Q: What is the target, and where does the binder sit on it?

A: The target is an ABM domain-containing protein. The site spans a helical surface, a neighboring strand and nearby loops, and the binder is a nanobody of 119 residues. All structures here are modeled, so every effect on binding is a prediction rather than a measurement.

Q: Here is the target sequence: MKEKLVVVATVIAHQGKEDQLREALLELVSFAKTEPGFVQYDLHVSLERSGEFVFYEIWEDEQSLDLHNNTDSMKAFGAKAGQWIQSVTLNKYKRIS

And here is the starting nanobody: EVQLLESGGGEVQPGGSLRLSCAASGFAFSSYDMSWYRQAPGKQREWVSHIFIDGKTNYAESVKGRFTISRDNAKNTLYLQMSSLRAEDTAVYYCARSEKGSFFAYDVWGQGTLVTVKP

Predicted complex (target, then binder):
């Protein structure tokens, strides 16, 4: 039985683009929940820093994450929202508890 | 050693064209998504265009229809063909390698090449 892949992704909006990015990220959540290998895909907003968002994601394996990042839905998100993104940091984990 | 080196920048008149290159070394170029960014004086670095490993492309609205990103995996080179250039396109242009399993997260950046659009 394979351990599932945990991903924590921090997305920071360009100043003045916070609301546009937020809307696009919410649409992305809806698409992710329909994908093969999806387990969990939760979006959070920072209580401390405006325009900072965090995804907590669980995928069946790295292949499922790779497929997610190459879907037409993800490419469409990139075409719409890429200009609103200042930075993304992504870290991968295995649960140990 | 992983490196990205941009070239092809220069001075051009409005309406002109320019082709930027980004030479990649030290990694399996064909296995990574790649992007172009630019930074104008006094502004934050902004995304310009992205190319996926399967060849699909995305563009910022401000450059759509004028710029074309492409890659040559045999030459480990990323390109940005720029046309119908405007003063607003004046910036240092950077290429960047996406982190594996990531979208818009970058772990390697080039040093940049200056594009100046002047009448």
């Amino acid at each position: 039985m394979k351990e599932k892949l945990v991903v924590v992704a921090t997305v920071i909006a360009h100043q003045g683009k916070e609301d546009q990015l937020r809307e696009a990220l919410l649409e992305l959540v809806s698409f992710a929940k329909t994908e093969p290998g999806f387990v969990q895909y939760d979006l959070h907003v920072s209580l401390e820093r405006s325009g900072e968002f965090v995804f907590y994601e669980i995928w069946e394996d790295e292949q499922s994450l790779d497929l997610h990042n190459n879907t037409d839905s993800m490419k469409a998100f990139g075409a719409k929202a890429g200009q609103w993104i200042q930075s993304v940091t992504l870290n991968k984990y295995k649960r140990i508890s | 050693e992983v490196q990205l080196l941009e070239s092809g920048g220069g001075e051009v008149q409005p309406g002109g064209s320019l082709r930027l290159s980004c030479a990649a070394s030290g990694f399996a170029f064909s296995s990574y998504d790649m992007s172009w960014y630019r930074q104008a004086p006094g502004k934050q670095r902004e995304w310009v265009s992205h190319i996926f490993i399967d060849g699909k492309t995305n563009y910022a609205e401000s450059v759509k229809g004028r710029f074309t990103i492409s890659r040559d995996n045999a030459k480990n080179t990323l390109y940005l063909q720029m046309s119908s250039l405007r003063a607003e396109d004046t910036a240092v242009y950077y290429c960047a390698r996406s982190e594996k399993g990531s979208f818009f997260a970058y772990d390697v950046w080039g040093q940049g090449t200056l594009v100046t659009v002047k009448p």

How do they meet?

A: Numbering runs sequentially along each chain, with no antibody scheme. In the nanobody's CDR3, Phe103, Phe104 and Ala105 cover a patch that includes target Met74, Gly78 and Val88. In CDR2, Phe52, Asp54 and Asn58 gather around target Lys75. From the framework, Gln44 hydrogen-bonds to target His14, and Trp47 rests on target Gly82 and Gln83. Each round alters the working design, meaning the best one so far.

Q: What happens with isoleucine in place of Phe103, in CDR3?

A: It is computed to be strongly favorable, and the variant becomes the working design. Phenylalanine lies across target Met74, Phe77 and Gly78, whereas isoleucine touches only Met74. A compact hydrophobic side chain may fit against this helix more comfortably than a ring, even though it covers less.

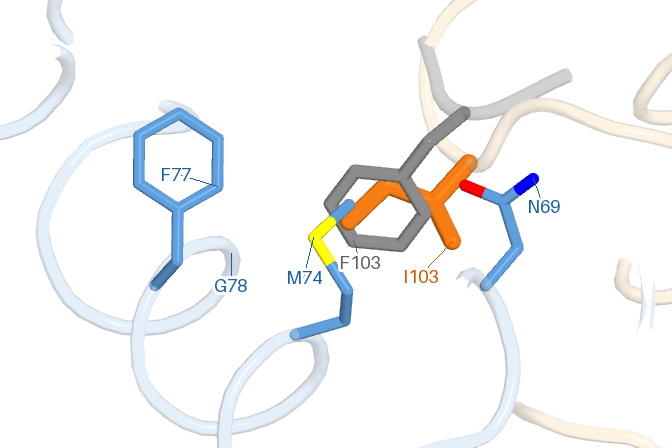
Isoleucine (orange) in place of Phe103 (gray), with target Asn69, Met74, Phe77 and Gly78 in blue. These views use one predicted model apiece and draw its polar contacts as dashes; the description keeps to bonds found in a majority of the models.

Q: And proline in place of Ile53, in CDR2?

A: That is predicted to be very harmful, so Ile53 stays. Isoleucine only grazes target Asn70, but with proline the nanobody cannot be placed reliably. Proline restricts the backbone and lacks an amide hydrogen, so it may distort the loop carrying the binder's Phe52 and Asp54.

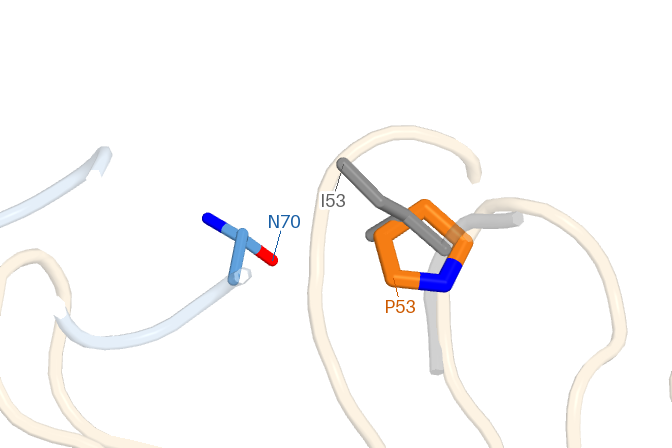
Proline in place of Ile53, laid onto the earlier design's pose, with target Asn70.

Q: What about histidine in place of Gly101, in CDR3?

A: The mutation is computed to be highly unfavorable and is dropped. Glycine hydrogen-bonds through its backbone to target Asn69, while the histidine variant has no dependable binding arrangement. The loop may need glycine's small size or backbone freedom.

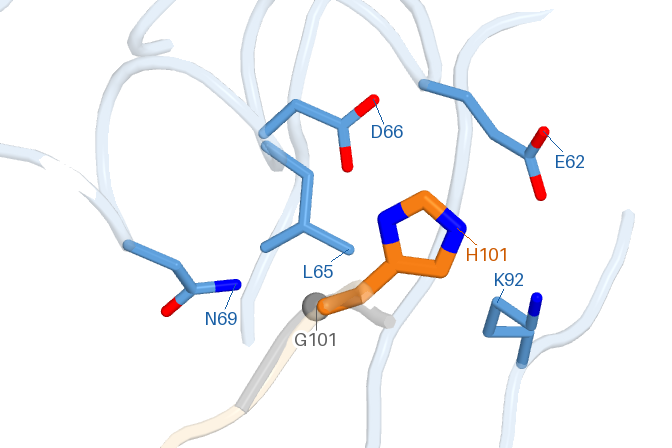
Histidine in place of Gly101, with target Glu62, Leu65, Asp66, Asn69 and Lys92.

Q: How does tyrosine in place of Ile103 fare?

A: It is predicted to be harmful, and isoleucine remains. Tyrosine keeps the contact with target Met74 and adds Gly78, but a backbone hydrogen bond between binder Glu61 and target Gln83 disappears. Both aromatic residues trail isoleucine here, which suggests that a ring is an awkward fit.

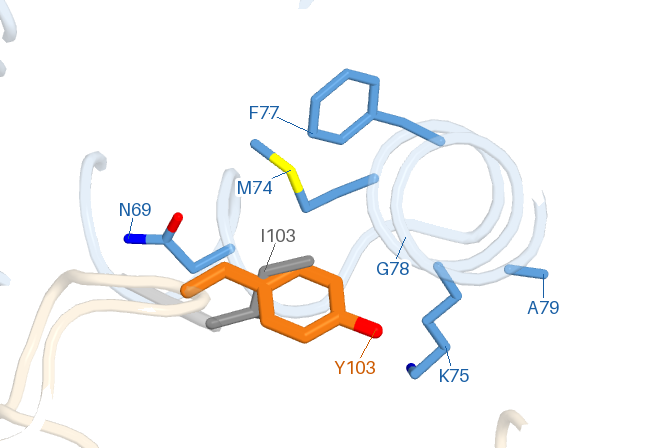
Tyrosine in place of Ile103, with target residues including Met74, Phe77 and Gly78.

Q: What does tyrosine in place of Gly101 do?

A: This round is computed to be strongly unfavorable, so glycine stays. Tyrosine preserves the backbone bond to target Asn69, hydrogen-bonds to Glu62, and lies against Glu62, Leu65, Asp66 and Lys92. Elsewhere, binder Lys56 loses its salt bridge to target Asp72. Taken with histidine, this suggests that accommodating a bulky side chain here costs more than new contacts repay.

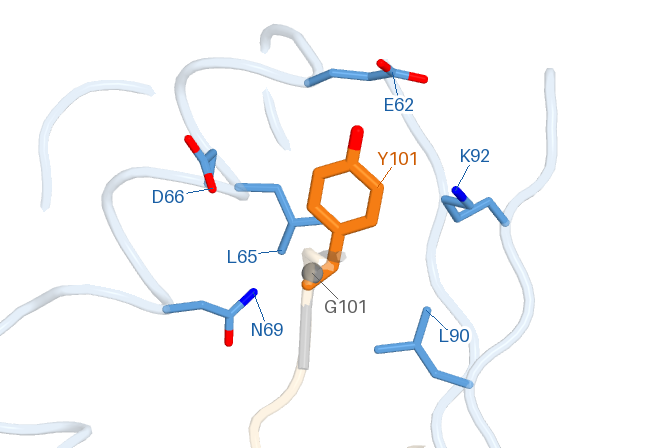
Tyrosine in place of Gly101, with target Glu62, Leu65, Asp66, Asn69, Leu90 and Lys92.

Q: And threonine in place of Lys56, in CDR2?

A: Threonine is predicted to be helpful and joins the working design. The salt bridge to target Asp72 gives way to a hydrogen bond and close contact with target Lys75. Exposed salt bridges often contribute little, and a short, neutral side chain may be a better neighbor for that lysine than another positive charge.

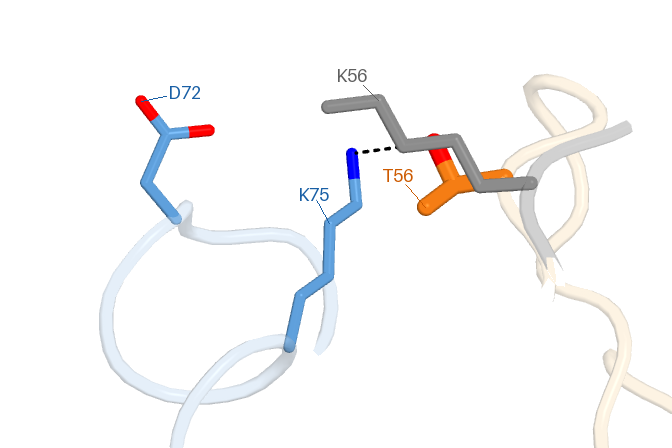
Threonine in place of Lys56, with target Asp72 and Lys75.

Q: What comes of isoleucine in place of Ala105, in CDR3?

A: It is predicted to be very harmful and is not kept. Alanine sits against target Val88. Isoleucine extends along the strand to Thr89 and Leu90 as well, while the backbone hydrogen bond between binder Lys100 and target Lys92 is lost. The added bulk may push CDR3 out of position.

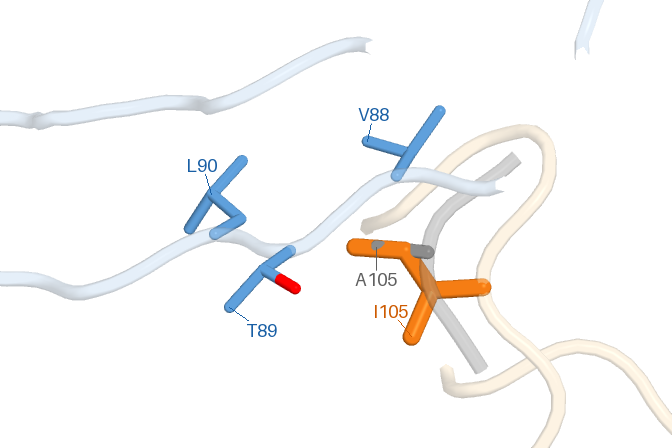
Isoleucine in place of Ala105, with target Val88, Thr89 and Leu90.

Q: How about leucine in place of Asn58, in CDR2?

A: That is predicted to be harmless but no real gain, so the working design is unchanged. Asparagine hydrogen-bonds to the backbone of target Lys75 and touches Ala79. Leucine gives up that bond and rests on Gly78 and Ala79. Binder Ile103 gains a backbone hydrogen bond to target Asn69 and contact with Phe77, while binder Lys100 loses its bond to target Lys92 and binder Phe104 leaves target Val88. These shifts may roughly cancel.

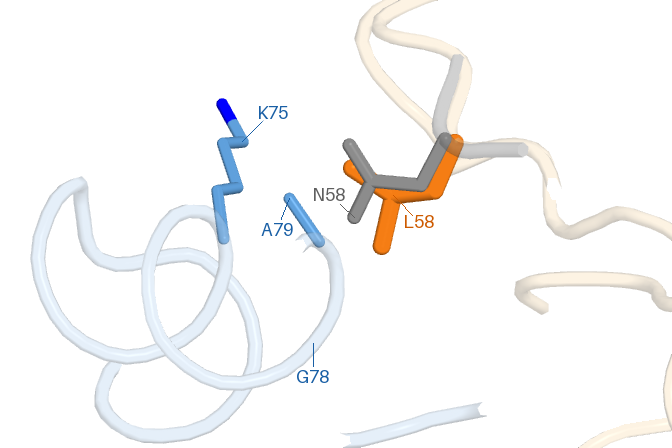
Leucine in place of Asn58, with target Lys75, Gly78 and Ala79.

Q: What about glutamine in place of Asp54, also in CDR2?

A: The change is computed to be highly unfavorable, and aspartate stays. Asp54 forms a salt bridge with target Lys75, and the glutamine variant yields no trustworthy placement. The missing negative charge is a likely cause, although glutamine is also longer.

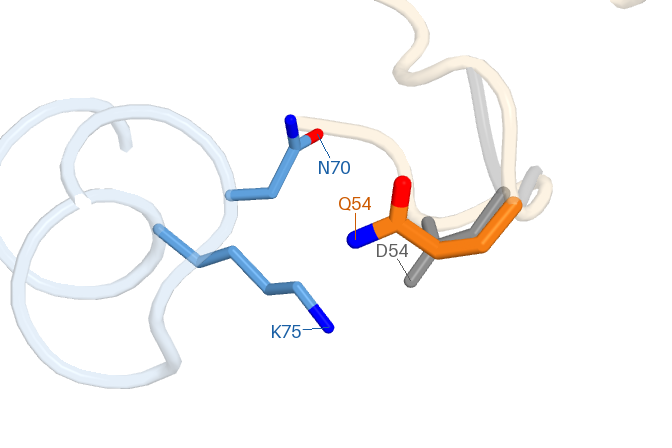
Glutamine in place of Asp54, with target Asn70 and Lys75.

Q: And glutamine in place of Asn58?

A: It is predicted to be very harmful, so it is set aside. Glutamine keeps the bond to the backbone of target Lys75 and the contact with Ala79, and adds Gly78. Binder Lys100 loses its bond to target Lys92, but that also happens with leucine at no overall cost. The contacts alone do not explain so large a drop.

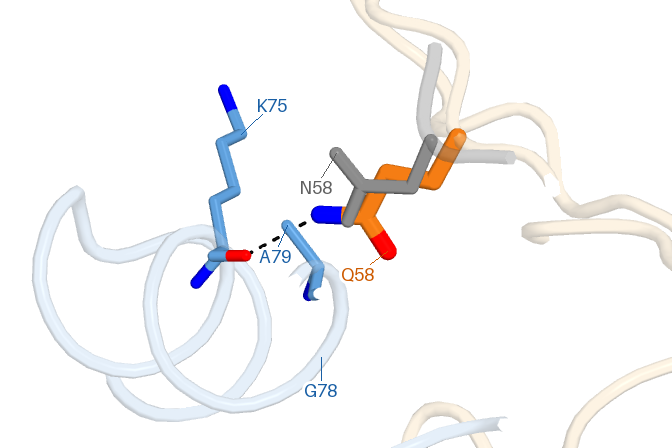
Glutamine in place of Asn58, with target Lys75, Gly78 and Ala79.

Q: What happens next door, with aspartate in place of Tyr59?

A: This mutation is computed to be unfavorable, and tyrosine remains. Either residue only brushes target Ala79 from the end of CDR2, so the interface offers no clear reason. The ring might help support the nanobody's own structure.

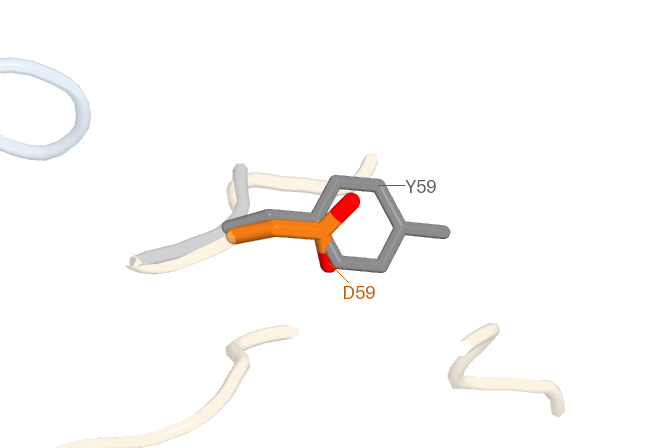
Aspartate in place of Tyr59, with no target residue near enough to be drawn.

Q: How does valine in place of Glu99, in CDR3, turn out?

A: It is computed to be about neutral and is not carried forward. Glutamate makes only glancing contact with target Leu90, and valine has no consistent partner. This side chain appears to contribute little to the interface.

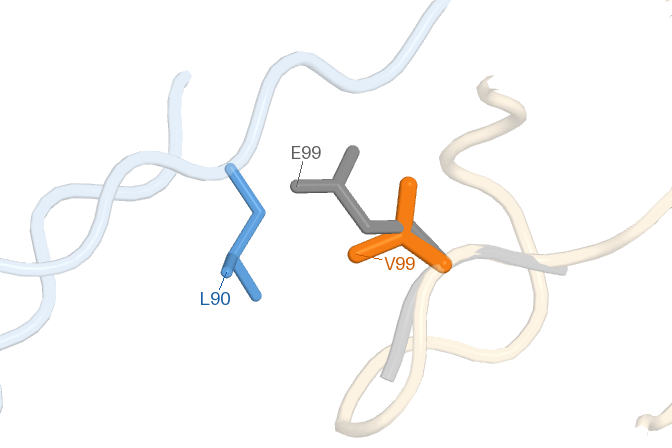
Valine in place of Glu99, with target Leu90.

Q: And valine in place of Ile53?

A: Valine is predicted to be harmless, with no advantage, so isoleucine stays. The faint contact with target Asn70 fades and nothing steady replaces it. This supports the idea that proline's problem here lies in the backbone.

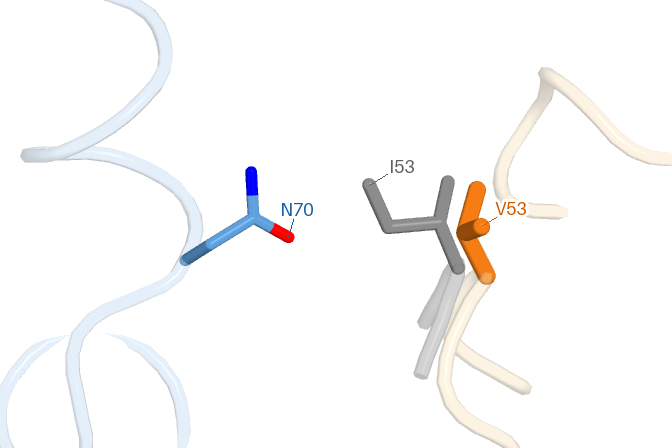
Valine in place of Ile53, with target Asn70.

Q: What does glutamate in place of Ala105 do?

A: It is computed to be strongly unfavorable, leaving alanine in the working design. Beyond alanine's contact with target Val88, glutamate reaches Thr89 and Leu90 and hydrogen-bonds to the Leu90 backbone. Binder Lys100 again loses its bond to target Lys92. A charged and a hydrophobic replacement fare alike, so size is the likelier obstacle.

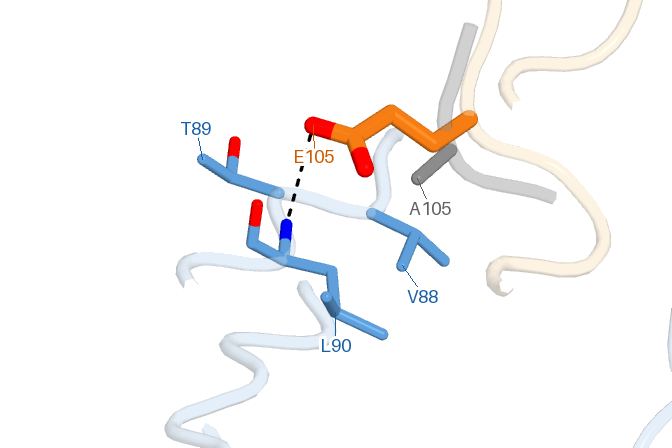
Glutamate in place of Ala105, with target Val88, Thr89 and Leu90.

Q: What about glutamate in place of Asn58?

A: That is predicted to be harmful and is dropped. Glutamate lies against target Lys75, Gly78 and Ala79, and the hydrogen bond moves from the backbone of Lys75 to that of Ala79. As with glutamine, a longer polar side chain may sit poorly on this stretch of helix, where shedding its water could be costly.

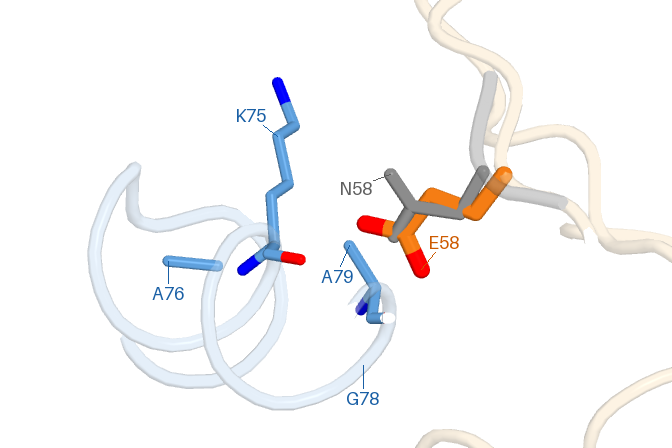
Glutamate in place of Asn58, with target Lys75, Ala76, Gly78 and Ala79.

Q: And isoleucine in place of Asn58?

A: Isoleucine is computed to be favorable and enters the working design. It trades the bond to the backbone of target Lys75 for nonpolar contact spanning Gly78 and Ala79. Binder Lys100 loses its bond to target Lys92, and binder Phe104 leaves target Val88. Leucine touches the same residues without a gain, so the contacts do not settle the difference. Isoleucine branches closer to the backbone, which may suit this flat patch.

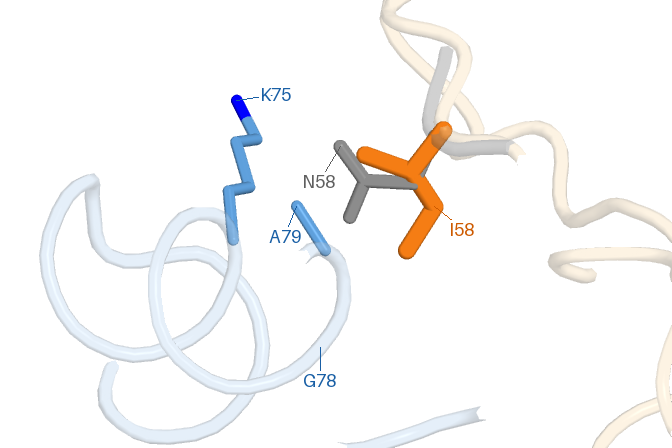
Isoleucine in place of Asn58, with target Lys75, Gly78 and Ala79.

Q: Which design comes out best overall?

A: The one with threonine in place of Lys56, isoleucine in place of Asn58 and isoleucine in place of Phe103. It is computed to be far more favorable than the start, and its interface is modeled with confidence.

Its sequence is: EVQLLESGGGEVQPGGSLRLSCAASGFAFSSYDMSWYRQAPGKQREWVSHIFIDGTTIYAESVKGRFTISRDNAKNTLYLQMSSLRAEDTAVYYCARSEKGSIFAYDVWGQGTLVTVKP

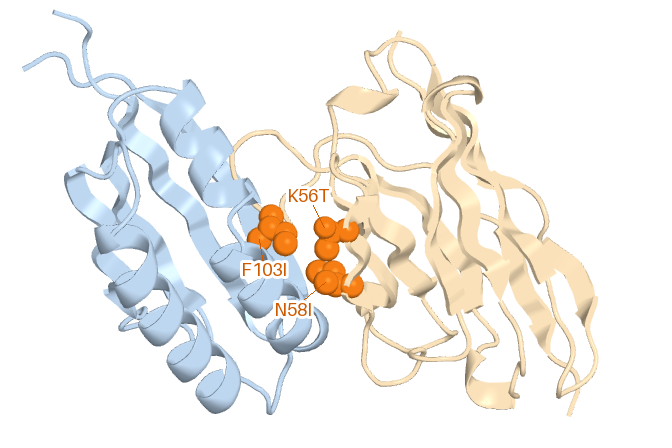
The whole final complex, with the target in pale blue, the binder in pale orange and the changed side chains Thr56, Ile58 and Ile103 as orange spheres.

Q: So what does this target want from a binder?

A: The predictions favor surrounding target Lys75 with a negative charge at binder position 54 and a short, neutral side chain at 56, alongside Phe52. They favor compact, branched hydrophobic residues on the helix, with binder Ile103 on target Met74 and binder Ile58 on target Gly78 and Ala79. Binder positions 101 and 105 do best small, with glycine by target Asn69 and alanine on target Val88. The binder's Gln44, Trp47, Glu61, Ser102 and Phe104 also form part of the modeled interface, though, like Phe52, they are never varied.

The predictions argue against bulk at binder positions 101 and 105, aromatic rings at 103, longer polar side chains at 58, proline at 53, aspartate at 59 and giving up Asp54. Several poorer variants touch more of the target, so the predictions favor a side chain that fits its space over one that simply reaches farther.